The target was an archaeal transcriptional regulator of the Lrp/AsnC family, possibly a single domain of it. Its site centred on a helix and a neighbouring strand, where aromatic and aliphatic side chains lay among charged ones. The binder was a 123-residue nanobody.

Target sequence: MYEAYLQRREAGSTAIGFVLIGTHPTKEKEVYHALLAIKEVVELYPLFGEYDLIAKVEASDYDTIGEIVVSKIRAIEGVRATKTLARMAF

Starting nanobody: EVQLVESGGGLVQPGGSLRLSCAASGFTIRGYWMSWVRQAPGKGLEWIGRIIFFDITQYNPSLKSLVTISRDNSKNTLYLQMNSLRAEDTATYYCARERTMSPRANPLDADYWGQGTTVTVSS

Here is the predicted structure of the unmutated complex.
């Protein structure tokens, strides 16, 4: 009951994940362009450092964010690695 | 302190070409999604297109064949090249910095706008 209440309350709020994306050399532009086509990707920025891009992903829940990362983001040719950071809900 | 200043407007004959410039200050245009927007007399705003990271460009499909957007990051300047101009291209042309870098946002939702430069296409 309490867990169902929390899920219902969060279903009325957007779950947000920040996905760090590493690309193969010379693939940053192509991966950036492909990520823009994913409807759940709401912001997308190039980075300096260990990762090449960061995406803000919005979905109904964190399980759905995980599915987007695995099935859509990691499926893009040129994606070498990802790391997902869930936003704290406060 | 953020400013956008358009220039290069004027009178041009049908079939002519024109390049508009947008000089930016107070921020680095390379770090933002930058748009061109126009407003014909008595009409609403019409989004022309944008340039985003990695110099990827996106255009309003109805204008795609007529326009090219570019930028010179060393001059912090955005450009709009217009070709084969027609009377219906008479408008005030604005550059704008999009509020969010989001493919889901309205591209007319900008946090900074220039004052515009007027293009008149007439014989």
């Amino acid at each position: 009951m309490y867990e169902a209440y929390l899920q219902r309350r969060e279903a009325g709020s957007t779950a947000i994940g920040f996905v760090l994306i590493g690309t193969h050399p010379t693939k940053e532009k192509e991966v950036y362009h492909a990520l823009l086509a994913i409807k759940e990707v709401v912001e997308l920025y190039p980075l300096f450092g260990e990762y090449d891009l960061i995406a803000k992903v919005e979905a109904s829940d964190y399980d759905t964010i995980g599915e987007i990362v695995v099935s859509k983001i990691r499926a893009i040719e040129g994606v070498r690695a990802t790391k997902t950071l869930a936003r704290m809900a406060f | 302190e953020v400013q956008l200043v358009e220039s290069g407007g004027g009178l041009v004959q049908p079939g002519g070409s024109l390049r508009l410039s947008c000089a930016a200050s107070g921020f680095t245009i390379r770090g933002y999604w930058m748009s061109w927007v126009r407003q014909a007399p008595g009409k609403g705003l019409e989004w022309i297109g944008r340039i985003i990271f990695f110099d990827i460009t996106q255009y309003n499909p109805s204008l795609k064949s007529l326009v090219t957007i570019s930028r010179d990051n060393s001059k912090n300047t955005l450009y709009l090249q217009m070709n084969s101009l027609r009377a219906e291209d008479t408008a005030t042309y604005y550059c704008a910095r999009e509020r969010t870098m989001s493919p889901r946002a309205n591209p007319l939702d900008a946090d900074y706008w220039g004052q515009g430069t007027t293009v008149t296409v007439s014989s």

Every structure and binding outcome described here was computed rather than measured. Residues are numbered sequentially along each chain, not by an antibody scheme. Each variant was made from the best design so far, called the incumbent, and compared with it.

## Variant 1: Ile56Tyr/Arg104Asp

Binder Ile56, in CDR2, rested against target Lys29, Tyr32 and His33, while Arg104, in CDR3, lay against target Lys39 and Val42. The predicted verdict on Ile56Tyr/Arg104Asp was greatly reduced binding. No reliable pose emerged, so the effect of the bulky ring could not be separated from that of the reversed charge. Both edits were dropped.

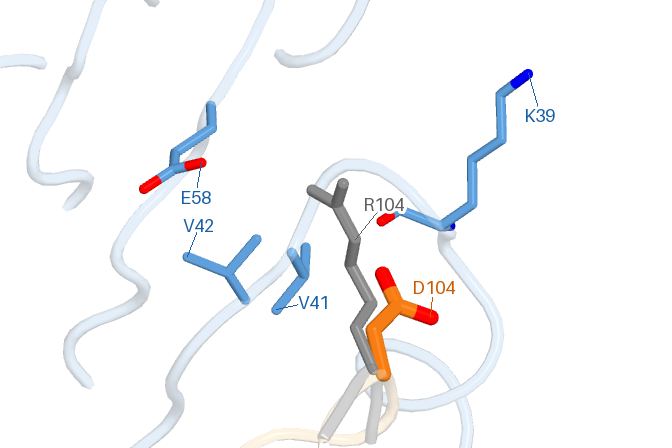
Arg104Asp laid onto the earlier pose near target Lys39, Val41, Val42 and Glu58, with the old side chain gray, the new one orange and target residues blue. Only one of the repeated predictions is pictured each time, with dashes for its possible hydrogen bonds; the discussion ignores those that don't recur across predictions.

## Variant 2: Ile56Val

Ile56Val removed one carbon from the side chain covering target Lys29, Tyr32 and His33. Relative to the incumbent, it made the modelled interaction far weaker. The nanobody could no longer be placed with confidence, and isoleucine stayed. Since valine is also branched and nonpolar, the loss suggested that exact reach and shape mattered on this helix.

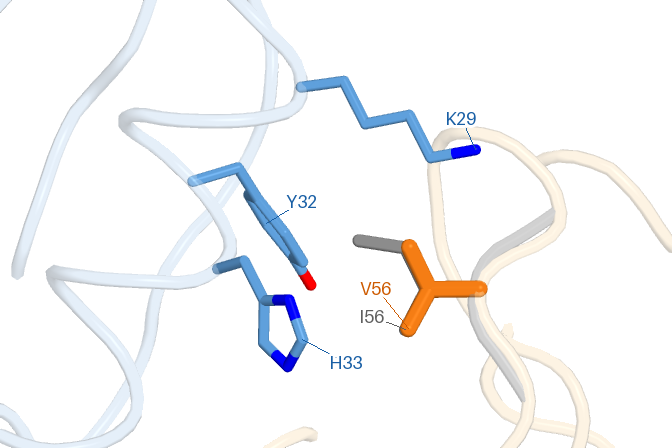
Ile56Val laid onto the earlier pose beside target Lys29, Tyr32 and His33.

## Variant 3: Ile56Glu/Met101His

Ile56Glu/Met101His put an acid at the same helix contact and replaced the CDR3 methionine that leaned on target Tyr45. Its computed effect was to weaken binding, and it was discarded. The pose was uncertain. Both edits made nonpolar contact residues more polar, so either could have been responsible.

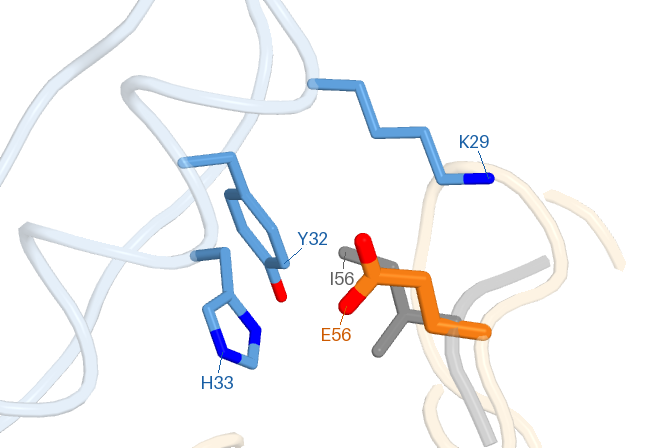
Ile56Glu with target Lys29, Tyr32 and His33.

## Variant 4: Pro103Gln/Arg104Trp

In CDR3, Pro103 touched target Leu36, and Arg104 touched target Lys39 and Val42. In the prediction, Pro103Gln/Arg104Trp seemed not to matter for binding. The glutamine hydrogen-bonded to the backbone of target Ile38 and Val41, and the tryptophan spread onto target Arg8 and Arg9, but binder Trp33 lost its hydrogen bond to target Tyr32. Gains and losses may have cancelled, and the incumbent stood.

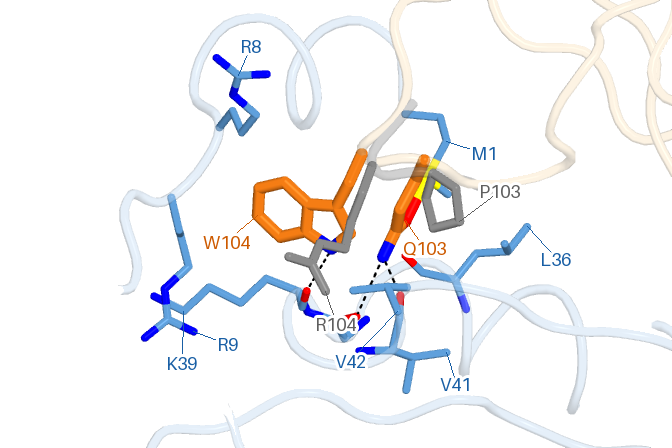
Pro103Gln/Arg104Trp, with the old binder laid onto the new pose, near target Arg8, Arg9, Leu36, Ile38, Lys39 and Val41.

## Variant 5: Ser102Gly

Ser102Gly removed a CDR3 hydroxyl that hydrogen-bonded to the backbone of target Val42. The variant was expected to bind more tightly than the incumbent, and replaced it. Glycine only grazed target Val42 and Glu43, but binder Thr100 now met Glu43, and binder Met101 formed a backbone-to-backbone hydrogen bond with target Leu44. Small and flexible, glycine probably let the loop settle against the strand.

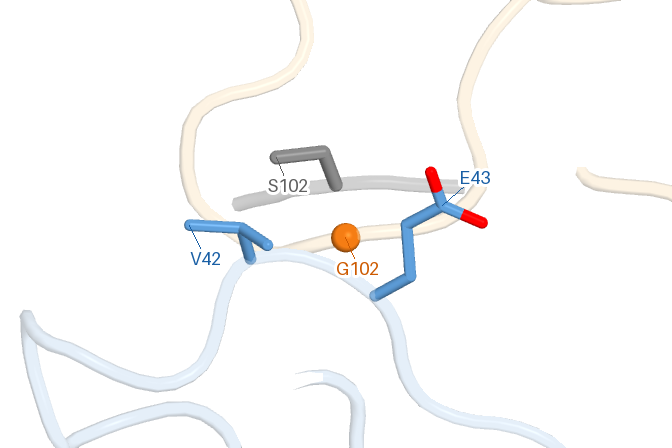
Ser102Gly with target Val42 and Glu43.

## Variant 6: Ile56Tyr/Gly102Ala

Ile56Tyr/Gly102Ala enlarged both the residue on target Lys29, Tyr32 and His33 and the glycine beside target Val42 and Glu43. The computed verdict was reduced binding, and neither edit was kept. Tyrosine retained the helix contacts and hydrogen-bonded to the Lys29 backbone, but binder Phe54 lost target Leu53. Both strand contacts gained with glycine also vanished, hinting that alanine disturbed the loop, although its effect was not isolated.

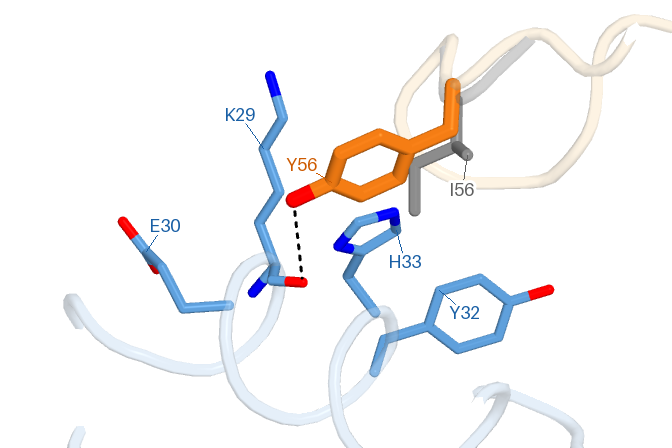
Ile56Tyr, with the old binder laid onto the new pose, near target Lys29, Glu30, Tyr32 and His33.

## Variant 7: Gln58Asp/Glu98Ala

Gln58 in CDR2 only brushed target Leu36, and Glu98 in CDR3 had no lasting target contact. Relative to the incumbent, Gln58Asp/Glu98Ala made the predicted interaction stronger, and both edits were carried forward. The aspartate lightly touched target Tyr2, while the alanine stayed out of contact. These contacts did not explain the gain, and neither edit could be credited alone.

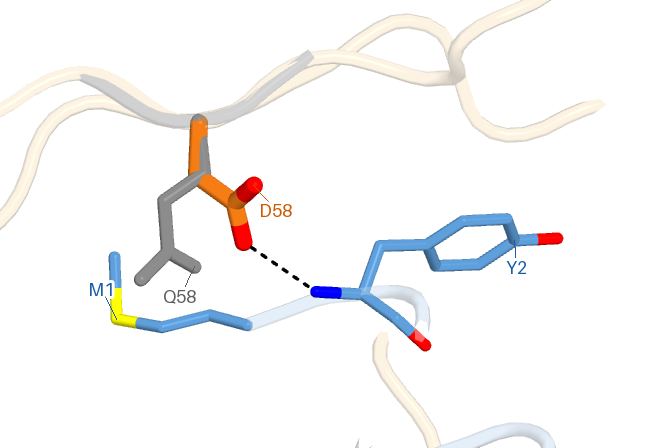
Gln58Asp, with the old binder laid onto the new pose, near target Met1 and Tyr2.

## Variant 8: Thr100Tyr/Pro107Met

Two CDR3 residues changed next: Thr100, which sat against target Glu43, and Pro107, against target Tyr5. What Thr100Tyr/Pro107Met did to modelled binding was weaken it. Tyrosine scarcely reached Glu43 and methionine found no stable partner, so the compact originals, which were retained, probably suited the loop's shape better.

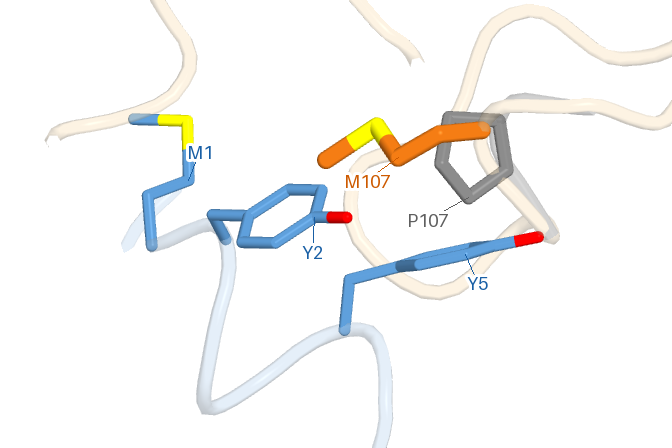
Pro107Met with target Met1, Tyr2 and Tyr5.

## Variant 9: Phe53Tyr/Pro107Trp

Phe53Tyr/Pro107Trp added a hydroxyl to the CDR2 ring nestled among target Tyr32, Tyr45 and Pro46, and replaced the proline on target Tyr5. The pair seemed to hurt predicted binding severely and was rejected. Tyrosine kept the same partners, but tryptophan held none, and binder Phe54 and Thr100 lost target Pro46 and Glu43, respectively. A new salt bridge from binder Arg104 to target Glu58 did not compensate. Burying a hydroxyl or losing proline's rigidity could each have contributed.

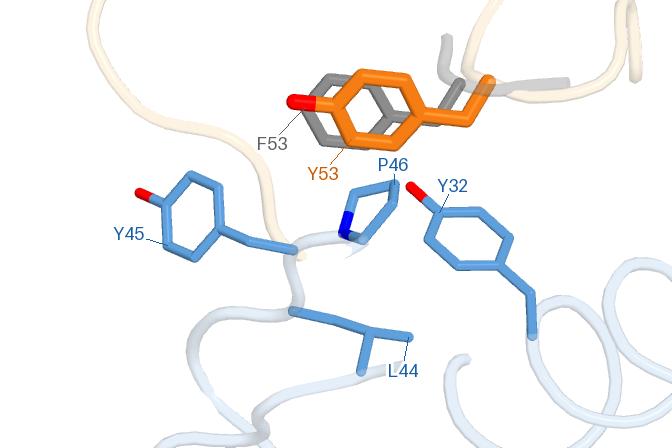
Phe53Tyr with target Tyr32, Leu44, Tyr45 and Pro46.

## Variant 10: Arg104Gln

Binder Arg104 by now touched target Ala4, Arg8 and Lys39 and hydrogen-bonded to the backbone of target Leu36, Ala37 and Lys39. The Arg104Gln variant was expected to bind about as tightly as the incumbent, and was not adopted. Glutamine merely skimmed target Lys39 and Val41, suggesting that arginine's many contacts brought little net benefit.

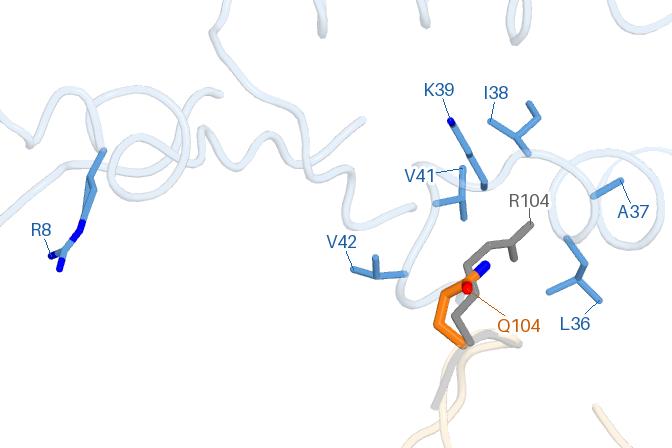
Arg104Gln with target Arg8, Leu36, Ala37, Lys39 and Val41.

## Variant 11: Tyr59Ala

Tyr59Ala removed a CDR2 ring that had no persistent contact with the target. The predicted verdict was essentially unchanged binding. Alanine made no contact either, consistent with a position outside the interface, and the incumbent remained.

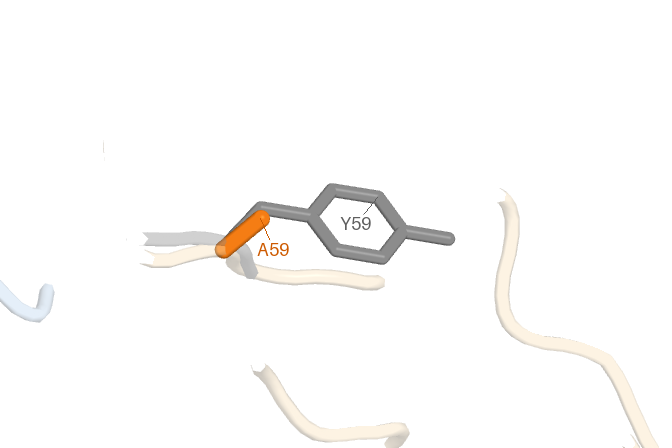
Tyr59Ala, with no target residue near enough to be drawn.

## Variant 12: Gly102Ser

Gly102Ser restored the original residue where glycine skirted target Val42 and Glu43. Relative to the incumbent, it made the computed interaction weaker, so glycine stayed. Serine regained its hydrogen bond to Val42, but the backbone bond between binder Met101 and target Leu44 disappeared. This single edit supported the inference that backbone pairing was worth more than the hydroxyl's bond.

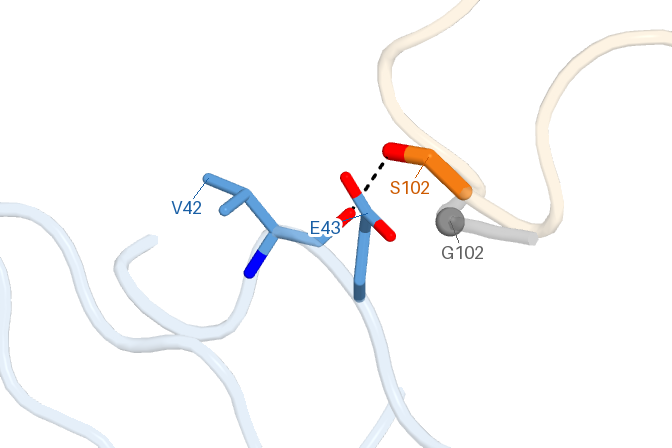
Gly102Ser with target Val42 and Glu43.

## Variant 13: Ile56Pro/Pro107Gly

Ile56Pro/Pro107Gly replaced the isoleucine on target Lys29, Tyr32 and His33 and the proline on target Tyr5. Its predicted effect was to weaken binding greatly, and it was set aside. No dependable pose was found. Proline restricts a backbone and glycine loosens one, so either loop might have lost its shape along with its contacts.

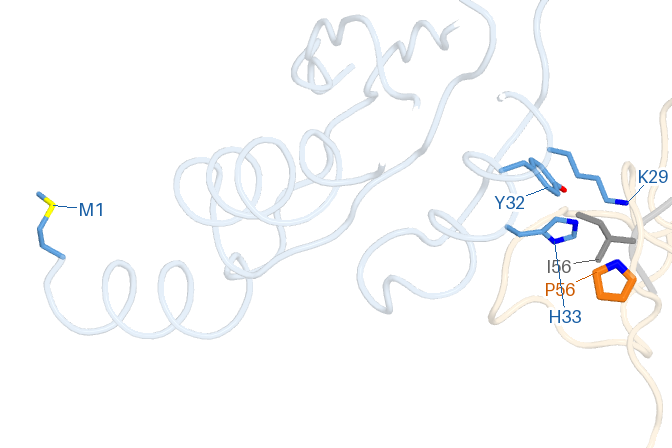
Ile56Pro with target Met1, Lys29, Tyr32 and His33.

## Variant 14: Arg30Ser/Ile52Leu

Arg30 in CDR1 had no regular target partner, whereas Ile52 in CDR2 pressed on target Tyr32. Arg30Ser/Ile52Leu seemed to help modelled binding, and the variant became the incumbent. Leucine kept Tyr32 and also reached target Met1, while serine remained out of contact. Leucine's different branching may have extended the nonpolar patch, though the edits were never tested separately.

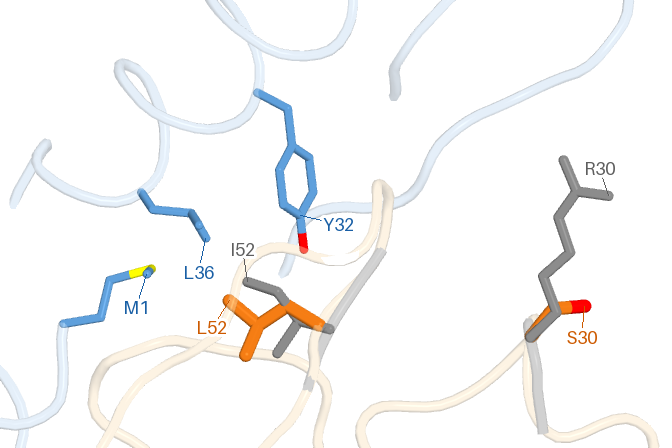
Arg30Ser/Ile52Leu with target Met1, Tyr32 and Leu36.

## Variant 15: Asp58Glu/Gly102Val

Binder Asp58 now lay against target Met1 and Tyr2 and hydrogen-bonded to the Tyr2 backbone, despite the like charge of target Glu3 nearby. Binder Gly102 still grazed target Val42 and Glu43. The Asp58Glu/Gly102Val variant was expected to bind far more weakly and was discarded. Glutamate lost the aspartate's contacts, perhaps through excess length. Valine touched Glu43, but binder Thr100 no longer did, and the backbone bond to target Leu44 was again lost. Either edit could have been costly.

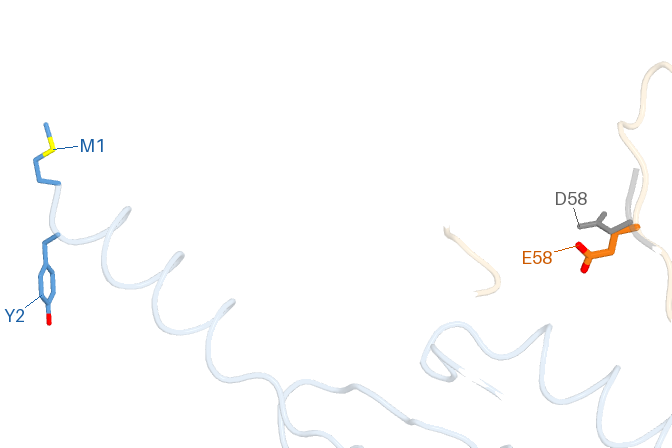
Asp58Glu with target Met1 and Tyr2.

## Variant 16: Arg104Lys

Arg104Lys kept the positive charge of a residue that touched target Ala4 and Lys39, bonded to the Lys39 backbone and sat near target Arg9. The computed verdict was about the same binding, so arginine stayed. Lysine retained only the packing against Lys39, again suggesting that arginine's extra contacts were dispensable.

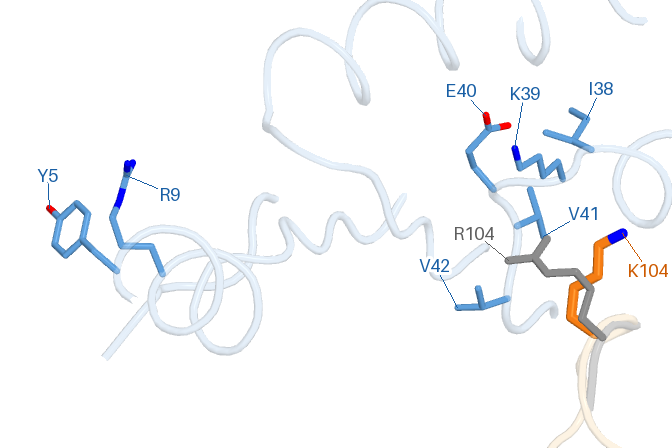
Arg104Lys with target Tyr5, Arg9 and Ile38 through Val42.

## The final design

The best design combined Arg30Ser/Ile52Leu/Gln58Asp/Glu98Ala/Ser102Gly. It had a confidently modelled interface and was predicted to bind far better than the starting nanobody.

Final sequence: EVQLVESGGGLVQPGGSLRLSCAASGFTISGYWMSWVRQAPGKGLEWIGRILFFDITDYNPSLKSLVTISRDNSKNTLYLQMNSLRAEDTATYYCARARTMGPRANPLDADYWGQGTTVTVSS

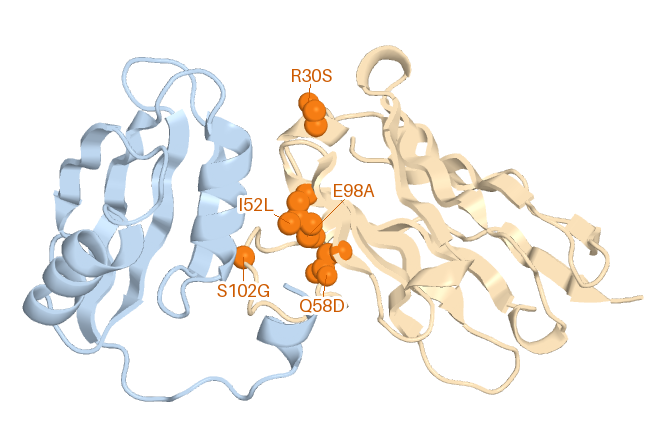
The final complex, with the target pale blue, the binder pale orange and side chains that differ from the start as orange spheres.

The predictions favored a nonpolar CDR2 surface around target Tyr32, made of binder Leu52, Phe53, Phe54 and Ile56, with Trp33 of CDR1 adding a hydrogen bond. Of these, Ile56 had the clearest support: every variant replacing it fared worse, even valine alone. Trp33 and Phe54 were never edited, so their roles rested on contacts only.

Along the target strand, the predictions favored glycine at binder position 102, which apparently let Met101 pair its backbone with target Leu44. That bond was absent with serine, alanine or valine. Near the target's amino terminus, they favored a short acid at binder position 58 and proline at 107, though only paired edits tested these.

Binder position 104 tolerated arginine, lysine or glutamine, while aspartate appeared only in a much poorer pair. The changes to avoid, on these predictions, were reshaping Ile56, adding a side chain at 102 and, less certainly, enlarging the residues at 53, 58, 100 or 107.